Interviewer: The target is a glycosyl transferase family 28 C-terminal domain-containing protein from Rhodobacterales, possibly just one domain of it: MIFLTVGTQLPFDRLVQSVDAWAEANPSVPVFAQVGAVGRQGYTPRHMDFAASLPAQDYDQRCKTARLVIAHAGTGSFIKALSMGTPLLAMPRRAEFGEHRNDHQVATANHFAGRDGISIVSDPTELAPAITRLLATDAVAPILSPYASDALLASIRTVIFDEQ

The starting binder is a nanobody: QVQLVESGGGLVQPGGSLRLSCAASGSISSFNRVGWYRQAPGEQRESVASMFAEGNISYADSVKGRFTISRDNAKNTVALQMNSLKPEDTAVYYCHAVEGDDYGGSEYWGQGTQVTVSS

Computed backbone of the complex, before any changes:
Amino acid sequence: MIFLTVGTQLPFDRLVQSVDAWAEANPSVPVFAQVGAVGRQGYTPRHMDFAASLPAQDYDQRCKTARLVIAHAGTGSFIKALSMGTPLLAMPRRAEFGEHRNDHQVATANHFAGRDGISIVSDPTELAPAITRLLATDAVAPILSPYASDALLASIRTVIFDEQ
Amino acid sequence: QVQLVESGGGLVQPGGSLRLSCAASGSISSFNRVGWYRQAPGEQRESVASMFAEGNISYADSVKGRFTISRDNAKNTVALQMNSLKPEDTAVYYCHAVEGDDYGGSEYWGQGTQVTVSS
Repeated sequence: MIFLTVGTQLPFDRLVQSVDAWAEANPSVPVFAQVGAVGRQGYTPRHMDFAASLPAQDYDQRCKTARLVIAHAGTGSFIKALSMGTPLLAMPRRAEFGEHRNDHQVATANHFAGRDGISIVSDPTELAPAITRLLATDAVAPILSPYASDALLASIRTVIFDEQ
Repeated sequence: QVQLVESGGGLVQPGGSLRLSCAASGSISSFNRVGWYRQAPGEQRESVASMFAEGNISYADSVKGRFTISRDNAKNTVALQMNSLKPEDTAVYYCHAVEGDDYGGSEYWGQGTQVTVSS
């Protein structure tokens, strides 16, 4: 099972449409998508199951049990995946496409780039190859320890503070 | 192992109707996804209608408003009601299901049933 999440407030059609196209080509791999909005306000998936929002406990369970989480590059996405040891593929929202007020998610993604279990793509055309590669490796992300290194804790605090 | 068996295909005139049925050997309520694909000669197989575990239903744009997917839990079947049929709907129709939710799914295909729309 792949879990796709875009947050609860804004659609992210570039991400959802690209993952939906991958799901069409890969019908044996179930995808569940939390998509924020559908219909006039957002793309409605055709090849994966979805919900606009999820209760927090259901969200956490899907993050924990997924083979791969695909997400917008919000700080919560990175922290959740690292705390649960689930591989993450993230794409940042961009202001130029009307997806966010600014490009803050690009900076957030840069803070987590290069970390084991974190993969970043900036262009939806990169999503399908990245999904296929990550599933083929059957990778297991490191679990964020309650005793995480001081350097990691400092990086997380910086990202959270900047997102205020 | 799940087996899927289609029925209800045939020859029909343009504007006519057909009802396809798919019988499953496993419980259809346990599928993550169940639905119908079709393949016309020389074309790639395409999704026609899908029913998901959360109750969402998806249709191809070319069939919206004409086709209706439904399930009958008592008969353990999935049906595709096809109305206002066009020559472009001529294809082999396949029942498709995906089972499992725990790090992998099992994918099942029926053998297909021919639908021909022609005068």

Where do they meet?

Designer: Along target strands carrying V31, F32 and D49 to A51, and at nearby residues including M1, P27, S28, P30, R46 to M48, R67 and D138. The nanobody's CDR2 loop lies against the stretch around target D49, while CDR1 and CDR3 cover the area around P30. Numbering is sequential along each chain, without an antibody scheme. All structures and binding effects here are computed, so experiments might show something different.

Interviewer: What does the binder change G105E do?

Designer: G105, in CDR3, only grazes target S28 and P30. Glutamate there is predicted to bind worse, and the variant has no reliable placement on the target. The loop may lack room for a long, charged side chain.

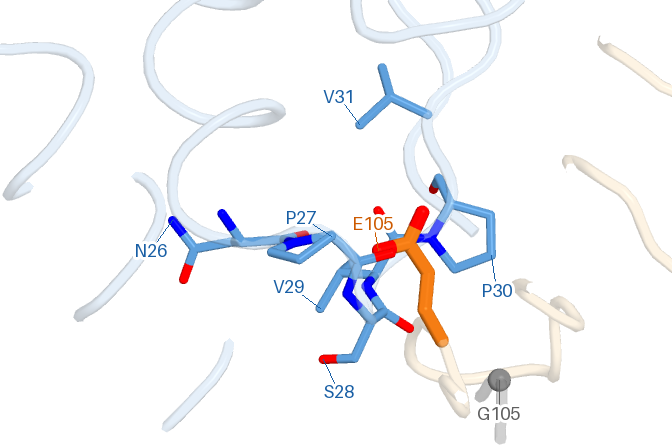
G105E laid onto the parent's pose near target S28 and P30, with the old side chain gray, the new one orange and target residues blue. In every panel, a dashed line is a polar contact in that particular model; some don't hold up in repeat predictions, and the text doesn't count them.

Interviewer: How about E54D/Y103D?

Designer: Binder E54 rests against target F32 and D49, with a backbone hydrogen bond to the similarly charged D49 and a salt bridge to R62. Binder Y103 touches target T65 and makes a backbone hydrogen bond to R67. The pair is disfavored by the calculation. No dependable complex emerges, and neither change can be blamed separately.

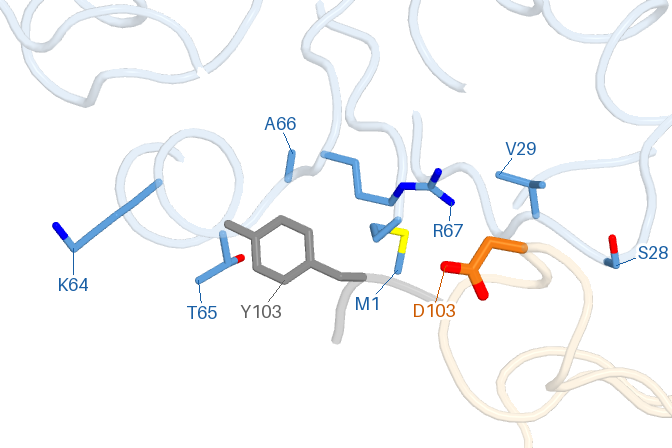
Y103D laid onto the parent's pose near target T65, A66 and R67.

Interviewer: And V98I/Y103Q?

Designer: Both are in CDR3, where V98 sits against target S28 and P30, and Y103 meets T65 and R67. Predicted binding is reduced, and the binding geometry is uncertain. Extra bulk at 98 or the loss of the ring at 103 could be responsible.

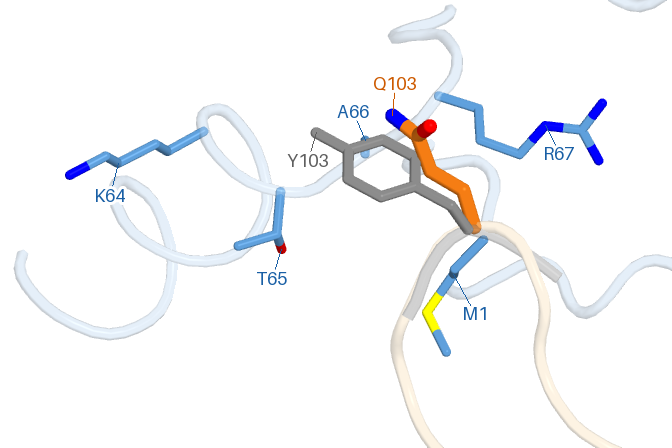
Y103Q with target M1, T65 and R67.

Interviewer: What happens with F52R in CDR2?

Designer: F52 lies across target H47, M48 and D49. With arginine, the modelled interaction gets weaker, and no clear pose is found. A positive charge might seem a match for D49, but this patch probably prefers the broad, flat face of a ring.

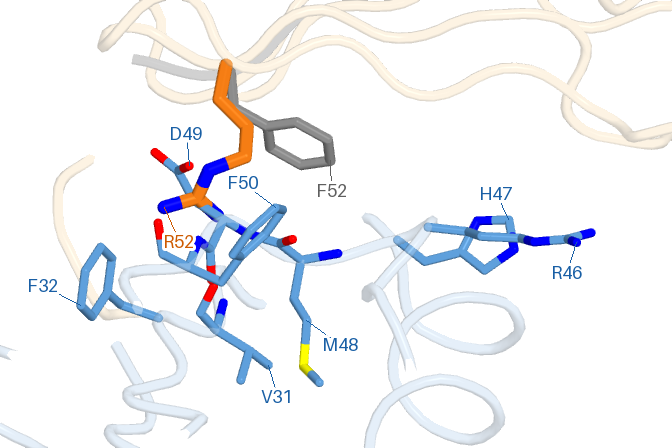
F52R overlaid on the parent's pose beside target H47, M48 and D49.

Interviewer: What about G104L?

Designer: Binder G104 has only a glancing contact with target M1. Predicted binding is essentially unchanged, so the change is not kept. Leucine finds no consistent partner, and binder E107 loses its hydrogen bond to the target S28 backbone. A hydrophobic side chain apparently has little to bury itself against here.

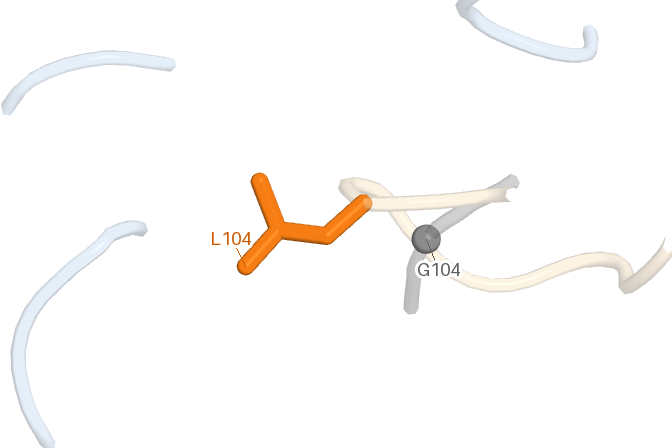
G104L, with no target residue close enough to draw.

Interviewer: In CDR1, how does N32V/R33Y fare?

Designer: N32 contacts target P30, while R33 just brushes A23, P27 and H47. The combination is computed to be unfavorable. The variant cannot be placed with confidence, so the contacts do not reveal which change is responsible.

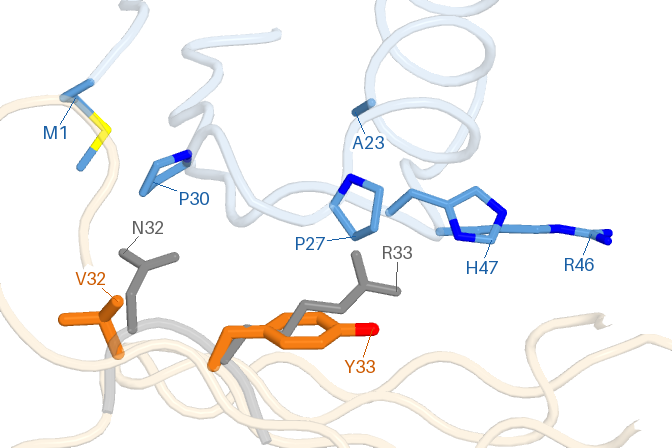
N32V/R33Y laid onto the parent's pose near target P27, P30 and H47.

Interviewer: And S58Y?

Designer: Binder S58 sits against target R46 and hydrogen-bonds to its backbone. Tyrosine is predicted to bind worse, with no trustworthy pose. It still has a hydroxyl, but probably holds it too far out to make the serine's bond. The starting design remains the parent sequence.

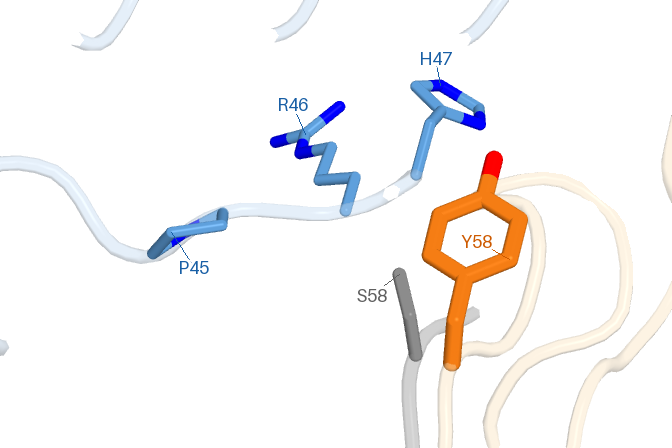
S58Y with target P45, R46 and H47.

Interviewer: What does N32H do?

Designer: It replaces the CDR1 asparagine resting on target P30. Predicted binding is improved, and this becomes the parent sequence. Histidine keeps the P30 contact and also reaches target M1, suggesting that a ring covers these nonpolar side chains better than a small amide does.

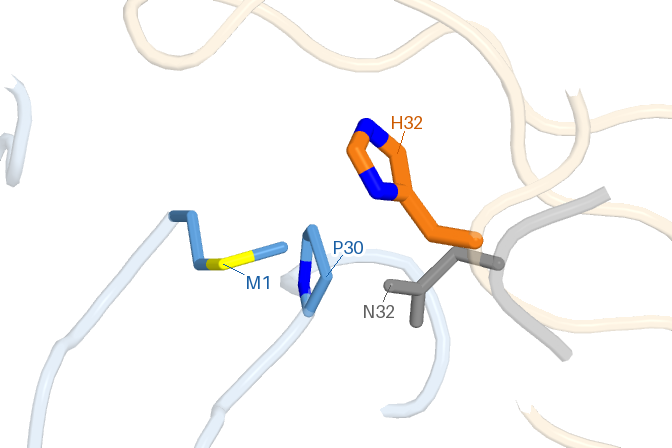
N32H with target M1 and P30.

Interviewer: On that background, what about G104R?

Designer: Binder G104 has no consistent target contact in this parent. Arginine is favored by the calculation and carried forward. It forms a salt bridge with target D138, although it also approaches the positive R67, and binder D102 loses contact with target T65. Reaching an acidic partner may explain why arginine helps where leucine makes no difference.

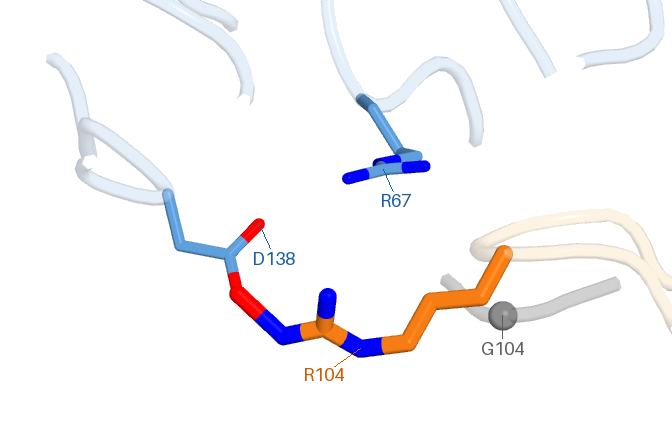
G104R with target R67 and D138.

Interviewer: How does G105A compare?

Designer: Binder G105 skims target P30. With alanine, predicted binding is about the same, and the parent sequence stays. The methyl group settles against P30, while binder D102 gains contact with target M1 and binder E107 with P27. However, binder V98 comes off P30, so the gains and the loss may cancel.

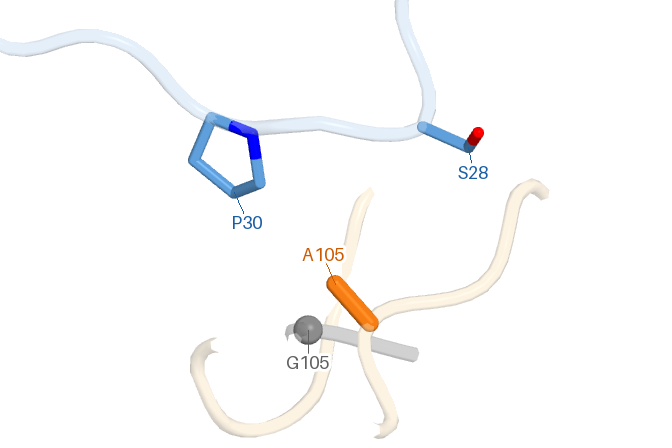
G105A with target S28 and P30.

Interviewer: What comes of E107D?

Designer: E107, in CDR3, touches target S28 and hydrogen-bonds to its backbone. The modelled interaction gets stronger with aspartate, which joins the parent sequence. D107 still touches S28 but lacks the hydrogen bond, so the contacts do not explain the gain.

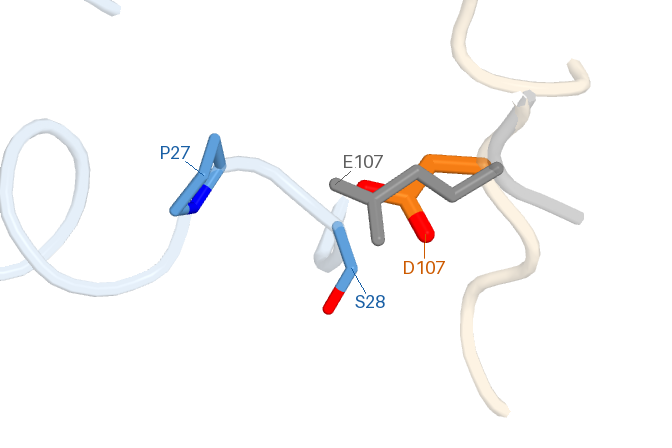
E107D with target P27 and S28.

Interviewer: And R33Y as a single change?

Designer: Binder R33 makes only faint contact with target P27 and H47. The variant is predicted to bind far worse and has no reliable pose. Such light contacts hardly account for so large a loss. Arginine may support the binder's own loops, or tyrosine may disturb them.

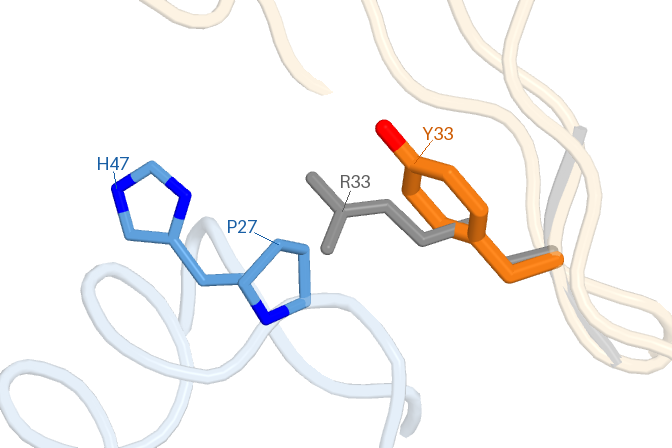
R33Y overlaid on the parent's pose near target P27 and H47.

Interviewer: What about H32Y/E54H?

Designer: In this parent, binder H32 contacts target M1 and P30 and hydrogen-bonds to the V31 backbone. Binder E54 still lies against target F32 and D49, with its salt bridge to R62. The pair is computed to be favorable, and both changes are kept.

Y32 retains the histidine's contacts, adds packing against V31 and D49, and hydrogen-bonds to the D49 backbone too. H54 rests on F32 and A51 and keeps the backbone hydrogen bond to D49. The salt bridge goes, but so does a negative charge beside D49. Tyrosine's longer reach and relief of that repulsion are both plausible reasons, and this step does not separate them.

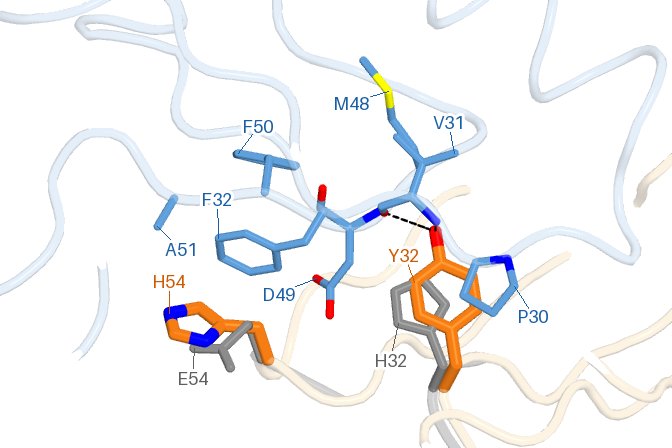
H32Y/E54H with target P30, V31, F32, D49 and A51.

Interviewer: How does Y103S fare?

Designer: Binder Y103 now leans on target R67 and hydrogen-bonds to D138. Predicted binding is roughly unchanged, so tyrosine stays. S103 makes a backbone hydrogen bond to R67, and binder R104 no longer sits near that residue's positive charge. These shifts may make up for the missing ring.

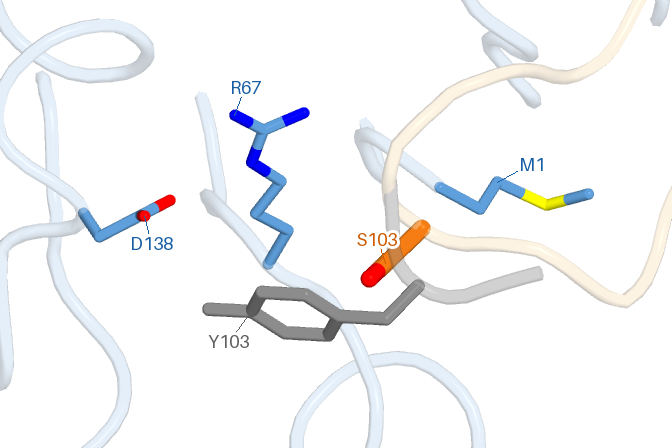
Y103S with target M1, R67 and D138.

Interviewer: And G100K/Y103I?

Designer: Binder G100 grazes target M1, and Y103 meets R67 and D138 as before. The calculation is about neutral on this pair, and neither change is kept. K100 only brushes M1 and P30, while I103 makes a backbone hydrogen bond to R67. That bond needs no particular side chain, which may explain the tolerance in this parent.

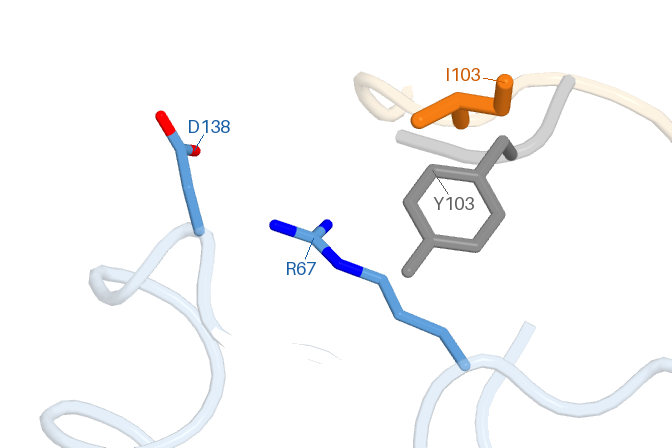
Y103I with target R67 and D138.

Interviewer: What does R33T/G100W do?

Designer: Both binder residues make only light contact, R33 with target P27 and H47, and G100 with M1. Predicted binding is greatly reduced. T33 has no stable target contact, W100 lies against M1, and binder H54 leaves target A51 to pack against and hydrogen-bond with D49. These shifts do not explain the size of the loss. Removing R33 is a suspect, given R33Y, but the tryptophan could also contribute.

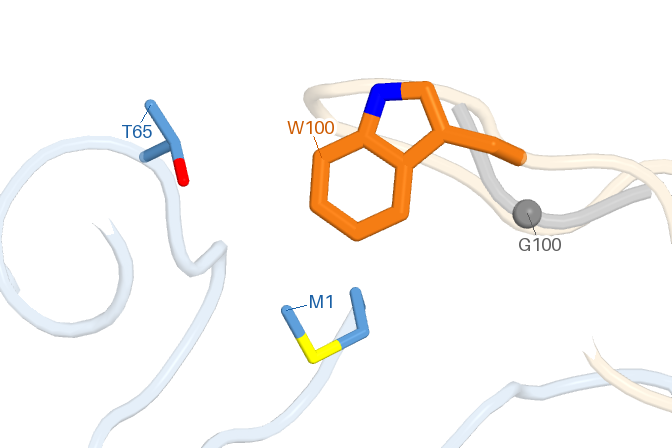
G100W with target M1 and T65.

Interviewer: How about F52I/D107E?

Designer: Binder F52 spans target H47 to D49, and binder D107 touches S28. The pair is strongly disfavored by the calculation, with no convincing pose. It reverses the earlier E107D and swaps a flat ring for a branched side chain, so both changes may carry a cost.

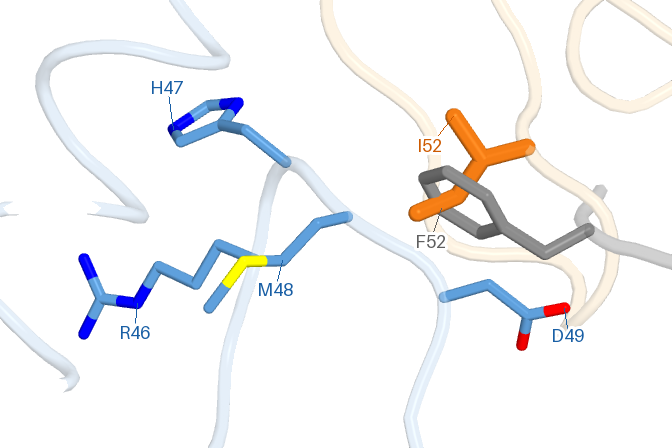
F52I with target R46, H47, M48 and D49.

Interviewer: Which design comes out best overall?

Designer: The one carrying N32Y/E54H/G104R/E107D relative to the start. It is predicted to bind far better than the starting design, with a confidently modelled interface: QVQLVESGGGLVQPGGSLRLSCAASGSISSFYRVGWYRQAPGEQRESVASMFAHGNISYADSVKGRFTISRDNAKNTVALQMNSLKPEDTAVYYCHAVEGDDYRGSDYWGQGTQVTVSS

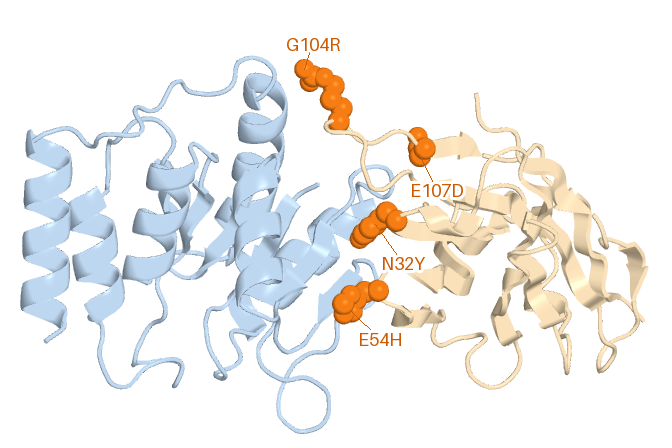
The whole final complex, with the target pale blue, the binder pale orange and the side chains of N32Y/E54H/G104R/E107D as orange spheres.

Interviewer: What does this target want from a binder?

Designer: The predictions favor ring packing and backbone hydrogen bonds around target D49. In CDR2, that means phenylalanine at 52, backbone bonds from A53 and H54 to D49, and N56 bonding to D49 and the F50 backbone. At binder 32, a polar aromatic residue covers target M1 and P30. Histidine helps there alone, and tyrosine is favored together with histidine at 54. Target R46 is held by the binder's small S58 and a salt bridge from framework D61.

In CDR3, H96, V98 and D107 cover target P27, S28 and P30, with aspartate preferred to glutamate at 107. Arginine is favored at 104, although its salt bridge does not persist. In the final model it touches target A139 and makes a backbone hydrogen bond to R67, while binder Y103 bonds to D138. Position 103 tolerates serine in this background, and isoleucine alongside G100K, though the earlier pairs containing aspartate or glutamine there are disfavored.

The predictions argue against replacing the ring at binder 52, putting a bulky residue at 58 or placing glutamate at 105. They also favor keeping binder R33: it hardly meets the target, yet every variant that replaces it is predicted to bind worse.